The binder covered a mostly helical surface on an ABM domain-containing protein from Oscillospiraceae, where two stretches of the chain presented small and aliphatic side chains among acidic residues and a histidine. The binder was a 113-residue nanobody, numbered here sequentially rather than by an antibody scheme. All structures and effects on binding were computational predictions, and none was measured.

Target sequence: MLLLSVKYTARPGGGEKFVREITDSGILDAVRAEDGCISYDYYFSAESPDTVLLIEKWASPEQQEAHIQSAHMAELMNIKEKYILNTAVEKVVL

Starting nanobody sequence: DVQLQASGGGSVQAGGSLRLSCVASQNINDNYLAGWYRQVPGSQRERVALIYKDVTKYAGSVEGRFTISRDNAKNSIYLQMNNLKPEDSAVYYCRALLSRAYWGQGTQVTVSS

Backbone model:
């Protein structure tokens, strides 16, 4: 099982807009429907809504790799460019 | 570029049915997120239904009345709309997400009481 912790630093006022656009576009529902997606959840920092944490759980690294290659993730990257200044990723094999 | 052609709109009395169609100019298979949105003047577009592989999701206001489906051989998605209500009146847009989002031009649905 693969766990990813993804920390986004958004432009001022961009954290909530980023998550809203991903949700409204249907990308979040599509990711959660992918083979091997156990969970895929966004959180806001208590100190700032412009610090966004994403916790992903995947059944295998191969399924997480297929996820990265999906068409809806290409669109997510376009949305990310609008709002996100920095991305930090940590991976843990469980 | 991908072009989406939406059709099937029209006028119907409350309780009636309509079937919307959306044809893509190129392949939109199960690996691509597709859906239907609607908009009344002065409001934001709202998501009505989406389909990805064998998973479908619906807005709460249409669940149980509308059914989204896909025909990969015809590069098409459909929206079967049953038990229509006046509040369902809107312009309906199809959307397909390939390398980016593509939208149809819209088809008007008008439901009279």
């Amino acid at each position: 099982m693969l766990l990813l912790s993804v920390k986004y630093t958004a432009r001022p006022g961009g954290g909530e807009k980023f998550v809203r656009e991903i949700t409204d576009s249907g990308i979040l529902d599509a990711v959660r429907a992918e083979d091997g997606c156990i969970s895929y959840d966004y959180y806001f920092s208590a100190e700032s809504p412009d610090t966004v944490l994403l916790i992903e759980k995947w059944a295998s690294p191969e399924q997480q790799e297929a996820h990265i290659q999906s068409a809806h993730m290409a669109e997510l990257m376009n949305i990310k460019e609008k709002y996100i200044l920095n991305t930090a990723v940590e991976k843990v094999v469980l | 570029d991908v072009q989406l052609q939406a059709s099937g709109g029209g006028s119907v009395q409350a309780g009636g049915s309509l079937r919307l169609s959306c044809v893509a100019s190129q392949n939109i298979n199960d690996n691509y997120l597709a859906g239907w949105y609607r908009q009344v003047p002065g409001s934001q577009r709202e998501r009505v239904a989406l389909i990805y592989k064998d998973v479908t999701k619906y807005a709460g206001s249409v669940e149980g009345r509308f059914t989204i489906s896909r025909d990969n051989a015809k590069n098409s998605i459909y929206l079967q709309m049953n038990n229509l209500k006046p509040e369902d009146s809107a312009v309906y847009y199809c959307r397909a997400l390939l390398s980016r989002a593509y939208w149809g031009q819209g088809t008007q649905v008008t439901v009279s009481s």

In the starting model, binder Tyr32 and Leu33 in CDR1 rested on target Ala71, Gly26 and Ala30, while CDR2 covered target Asp29, Ala30, Ala33 and His72. Framework Tyr37 and Arg47 hydrogen-bonded to the target backbone from Thr23 to Ser25, and Arg47 also formed a salt bridge with target Asp29. CDR3 reached target Ser25, Ile27, His72 and Glu75. Each trial placed one substitution in the current lead, initially the starting nanobody.

In trial 1, the Leu97Phe variant was predicted to be a far weaker binder than the starting nanobody. Leu97, in CDR3, had packed against target Ile27, His72 and Glu75, whereas the variant could not be placed on the target with confidence. The larger, rigid ring may not have fitted among these residues.

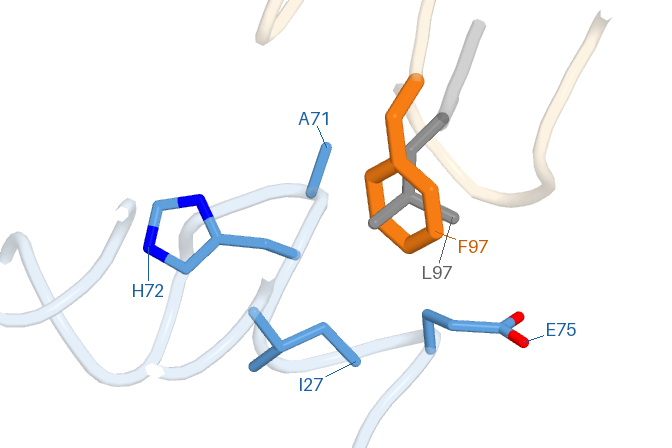
Leu97Phe beside target Ile27, Ala71, His72 and Glu75, with the old side chain in gray, the new one in orange and target residues in blue. In every panel, a dashed line is a polar contact in that particular model; the text counts only contacts that most of the models share.

In trial 2, Arg95Tyr appeared strongly favorable to predicted binding. Both side chains at this CDR3 position packed on target Ser25 and hydrogen-bonded to its backbone, so the contacts alone did not explain the gain. Tyrosine may have supplied the same bond from a less flexible, uncharged side chain. This variant became the current lead.

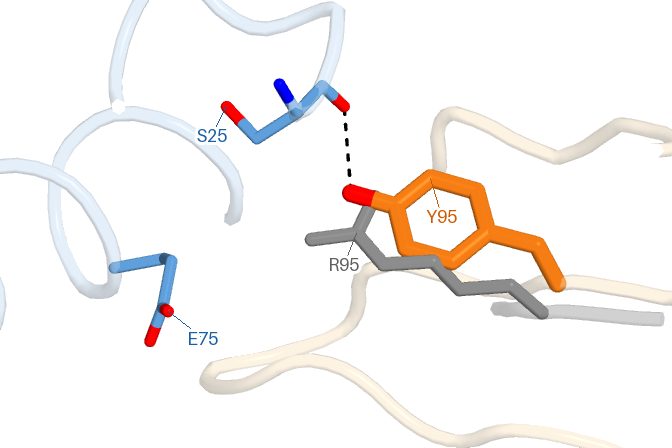
Arg95Tyr with target Ser25 and Glu75.

With Tyr32Val, in trial 3, the modelled association with the target deteriorated. The CDR1 tyrosine had lain against target Ala71, but valine kept no stable contact, probably because it was too short to span the gap.

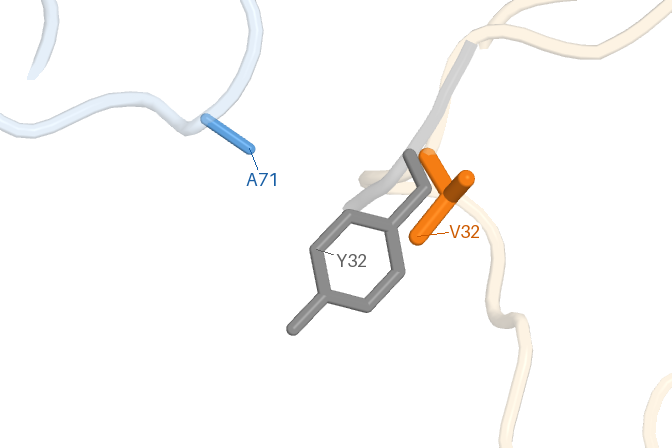
Position of Tyr32Val relative to target Ala71.

Trial 4, Leu98Pro, yielded a binder expected to grip the target about as firmly as the current lead. Leu98 in CDR3 had only grazed target Ala71 and His72, and proline still brushed Ala71. The loop apparently tolerated proline's backbone constraint here, but the substitution was not retained.

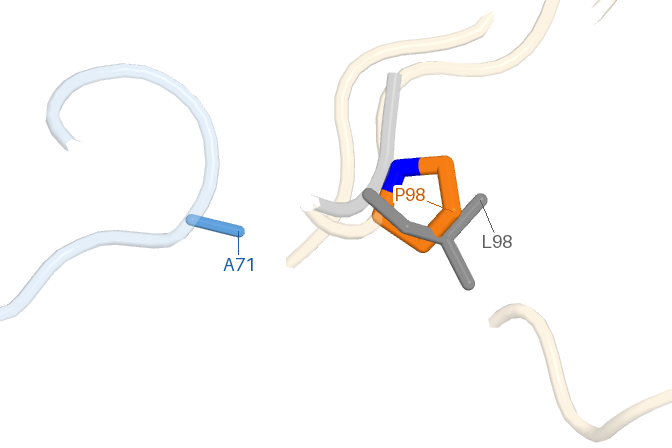
Leu98Pro near target Ala71.

Trial 5 repeated Leu97Phe, now alongside Tyr95, and the computed consequence for complex formation was a large loss. Leucine's packing on target Ile27, His72 and Glu75 again gave way to an uncertain binding arrangement. Tyr95 evidently did not compensate for the aromatic ring at position 97.

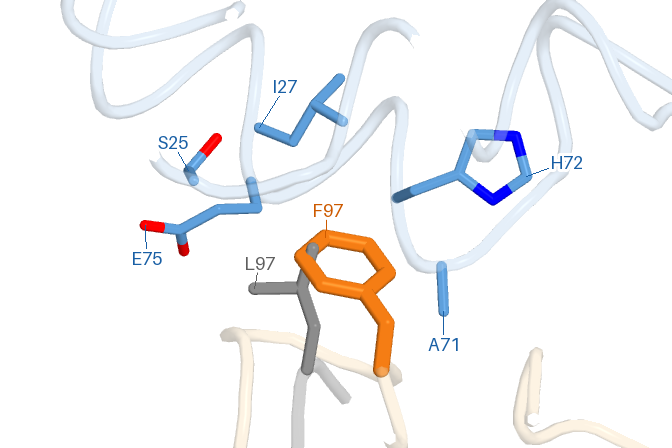
Leu97Phe among target Ser25, Ile27, Ala71, His72 and Glu75.

In trial 6, Leu98Phe amounted to no appreciable change in predicted binding. Leucine's marginal contacts with target Ala71 and His72 disappeared, and phenylalanine formed no lasting ones of its own. Those contacts had presumably contributed little, and the current lead was kept.

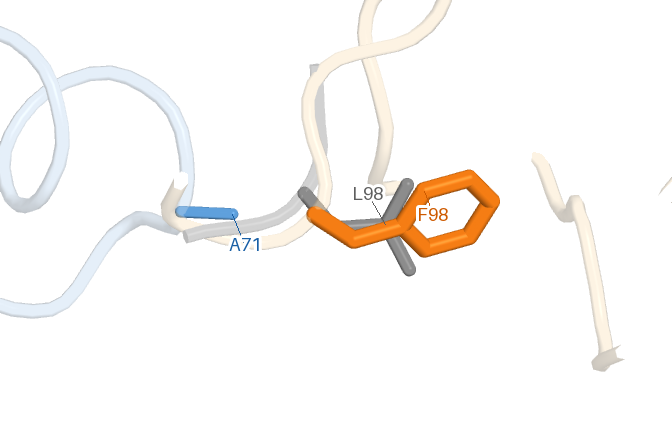
Leu98Phe and target Ala71 in close-up.

The Tyr95Leu variant of trial 7 was modelled as a much weaker binder than the current lead. Tyrosine had packed on target Ser25 and bonded to its backbone, but with leucine no reliable complex emerged. A leucine side chain cannot form hydrogen bonds, which may have accounted for part of the loss.

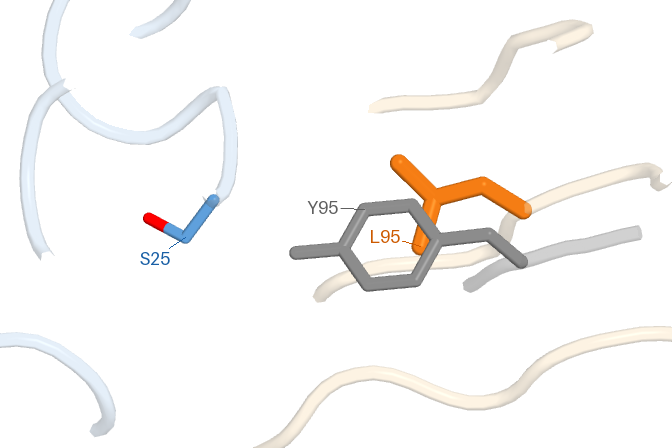
Tyr95Leu with target Ser25.

In trial 8, Tyr95Val proved highly unfavorable to computed binding. The nanobody's position on the target was again poorly defined. Valine, shorter still and equally nonpolar, probably could replace neither the tyrosine's packing nor its hydrogen bond at target Ser25.

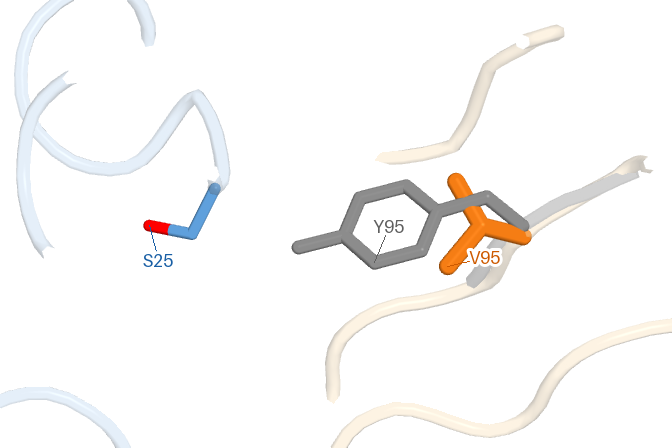
Tyr95Val near target Ser25, with the variant superimposed on the pose of the earlier design.

With Leu50Arg, in trial 9, the predicted association deteriorated sharply. Leu50 in CDR2 had packed against target Asp29, and the variant gave no dependable binding mode. Although arginine can pair with aspartate, binder Arg47 and Lys57 already lay near this one, so another long, positive side chain may have caused crowding or repulsion.

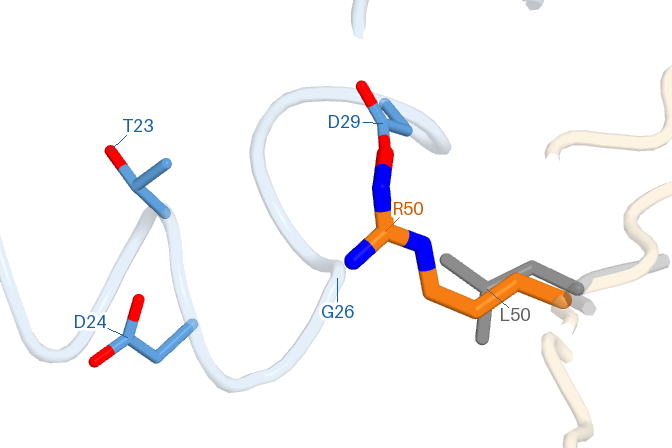
Leu50Arg facing target Thr23, Asp24, Gly26 and Asp29.

Trial 10, Leu97Glu, gave a binder predicted to hold the target far less firmly than the current lead. No well-defined interface replaced the one in which leucine had met target Ile27, His72 and Glu75. A carboxylate was probably costly to bury next to the nonpolar Ile27 and may also have been repelled by Glu75.

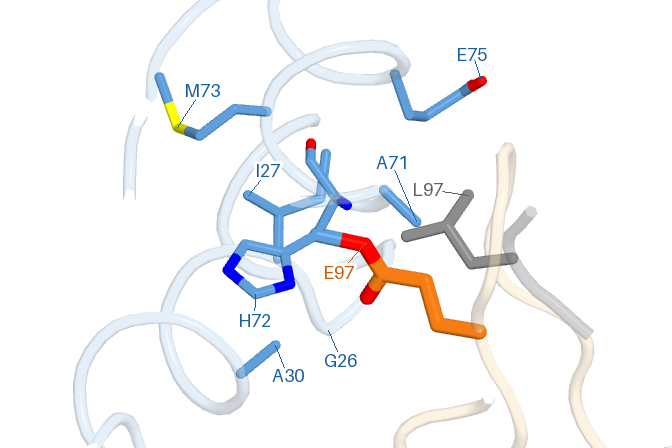
Leu97Glu amid target Gly26, Ile27, Ala30, Ala71, His72, Met73 and Glu75.

For Tyr95Asn, in trial 11, the modelled consequence was a large loss of binding. The variant could not be positioned reliably, even though asparagine can donate hydrogen bonds. Together with the leucine and valine results, this suggested that reaching the backbone of target Ser25 took a long side chain as well as a donor, both of which arginine and tyrosine offered.

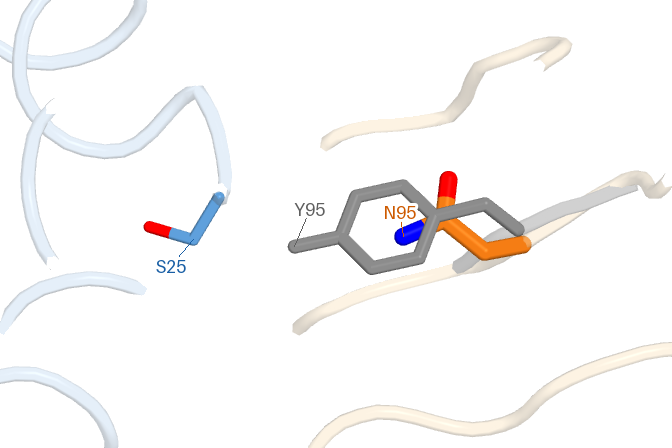
Tyr95Asn near target Ser25, with the variant overlaid on the earlier design's pose.

In trial 12, Leu98Val was essentially neutral for predicted binding and was not carried forward. Valine made no persistent target contact, where leucine had skimmed target Ala71 and His72. The similar results with proline, phenylalanine and valine pointed to a position at the margin of the interface.

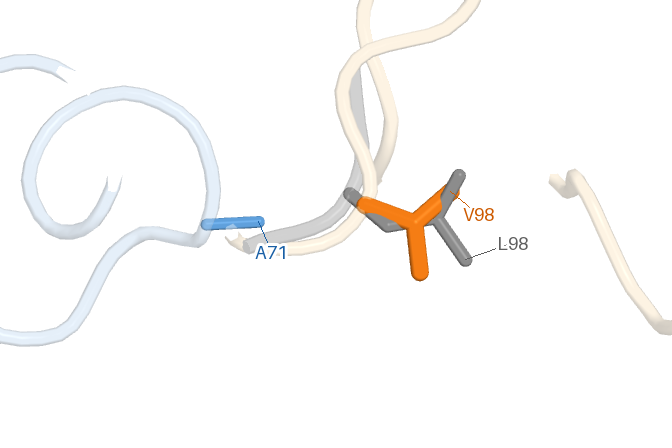
Leu98Val in the vicinity of target Ala71.

The Arg100Lys variant of trial 13 was little different from the current lead in computed binding. Both residues at this CDR3 position made only glancing contact with target Glu75 and Asn78. The exchange preserved the positive charge and seemed to disturb little, and Arg100 was kept.

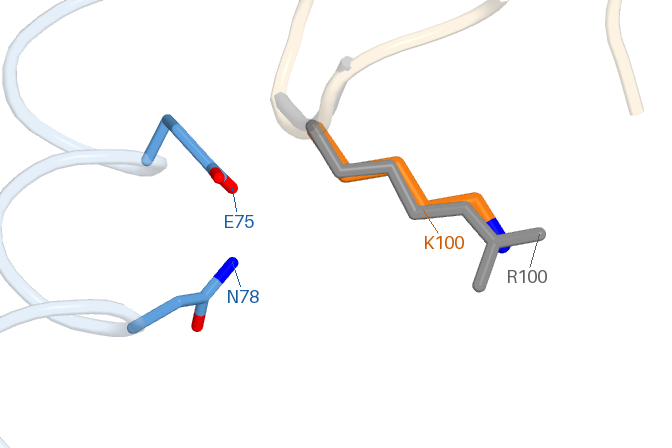
Arg100Lys with target Glu75 and Asn78.

In trial 14, Val55Leu appeared favorable to predicted binding. Valine at this CDR2 position had packed on target Ala33, whereas the longer leucine reached both Ala33 and Asp29. Binder Lys57 also gained a salt bridge with target Asp29, so the added packing, the new ion pair or both may have contributed. This variant, carrying Arg95Tyr+Val55Leu, became the current lead.

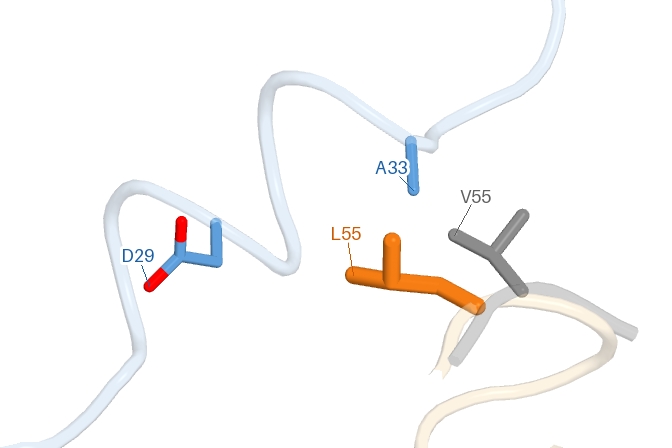
Val55Leu beside target Asp29 and Ala33.

With Ser99Phe, in trial 15, the modelled association held about steady. The backbone of Ser99 in CDR3 had hydrogen-bonded to target Asn78, while phenylalanine instead packed on target Ala71 and Ala74. The new nonpolar contact may have roughly offset the lost bond, and the substitution was not adopted.

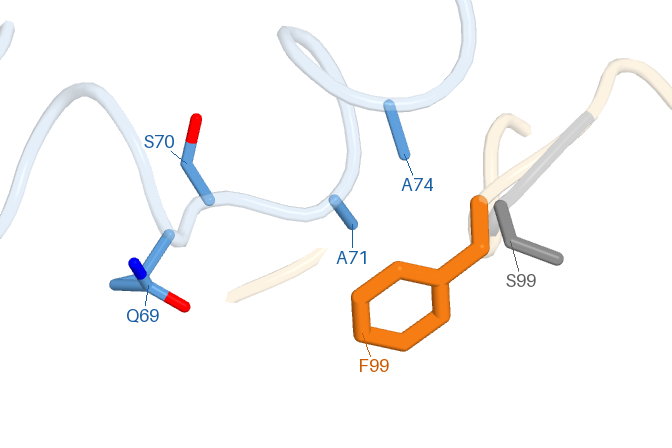
Ser99Phe with target Gln69, Ser70, Ala71 and Ala74.

Trial 16, Leu97Ile, yielded a binder expected to grip the target more firmly than the current lead. Isoleucine packed on the same target residues as leucine: Ile27, His72 and Glu75. Nearby, the backbone of binder Ala101 gained a hydrogen bond to target Glu75, while that of binder Ser99 lost its bond to target Asn78. Unlike phenylalanine or glutamate, isoleucine preserved leucine's size and aliphatic character, and its different branching may have seated CDR3 more favorably. The substitution was retained.

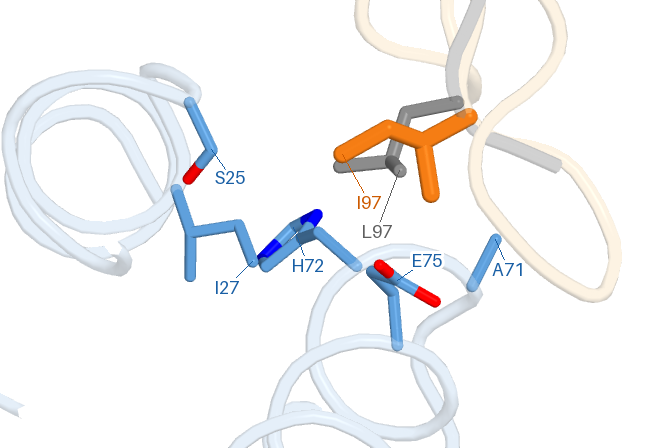
Leu97Ile among target Ser25, Ile27, Ala71, His72 and Glu75.

The best design overall carried Val55Leu+Arg95Tyr+Leu97Ile. It was predicted to bind far better than the starting nanobody, and its interface was modelled with confidence.

Final nanobody sequence: DVQLQASGGGSVQAGGSLRLSCVASQNINDNYLAGWYRQVPGSQRERVALIYKDLTKYAGSVEGRFTISRDNAKNSIYLQMNNLKPEDSAVYYCYAILSRAYWGQGTQVTVSS

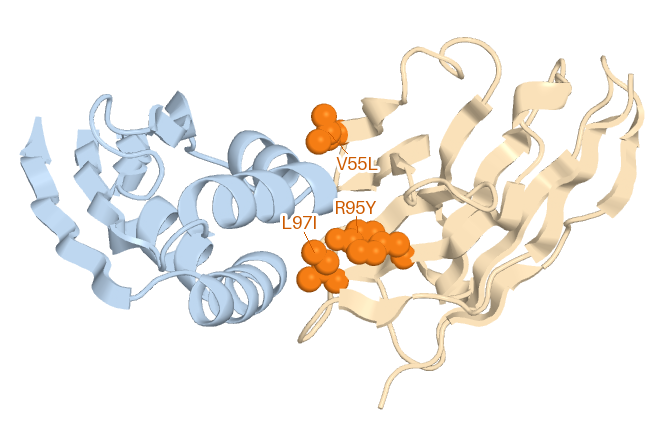
The complete final complex, with the target in pale blue, the binder in pale orange and side chains that differ from the start as orange spheres.

Taken together, the predictions favored a long hydrogen-bond donor at binder position 95, preferably tyrosine, to reach the backbone of target Ser25. At position 97 they favored a medium-sized aliphatic residue, isoleucine over leucine, against target Ile27, His72 and Glu75. Leucine was preferred to valine at position 55, over target Asp29 and Ala33, and tyrosine to valine at position 32, over target Ala71. Binder Arg47 and Lys57 paired with target Asp29, Tyr37 bonded to the backbone of target Asp24, and Leu33 and Tyr52 packed around target Ala30, although none of these five was varied.

The predictions disfavored leucine, valine or asparagine at binder position 95, phenylalanine or glutamate at 97, and arginine at 50, despite its acidic neighbor on the target. Positions 98 to 100 accepted the substitutions tried with little computed effect. The favored binder thus combined closely fitted nonpolar packing with polar side chains long enough to reach the target's backbone and Asp29.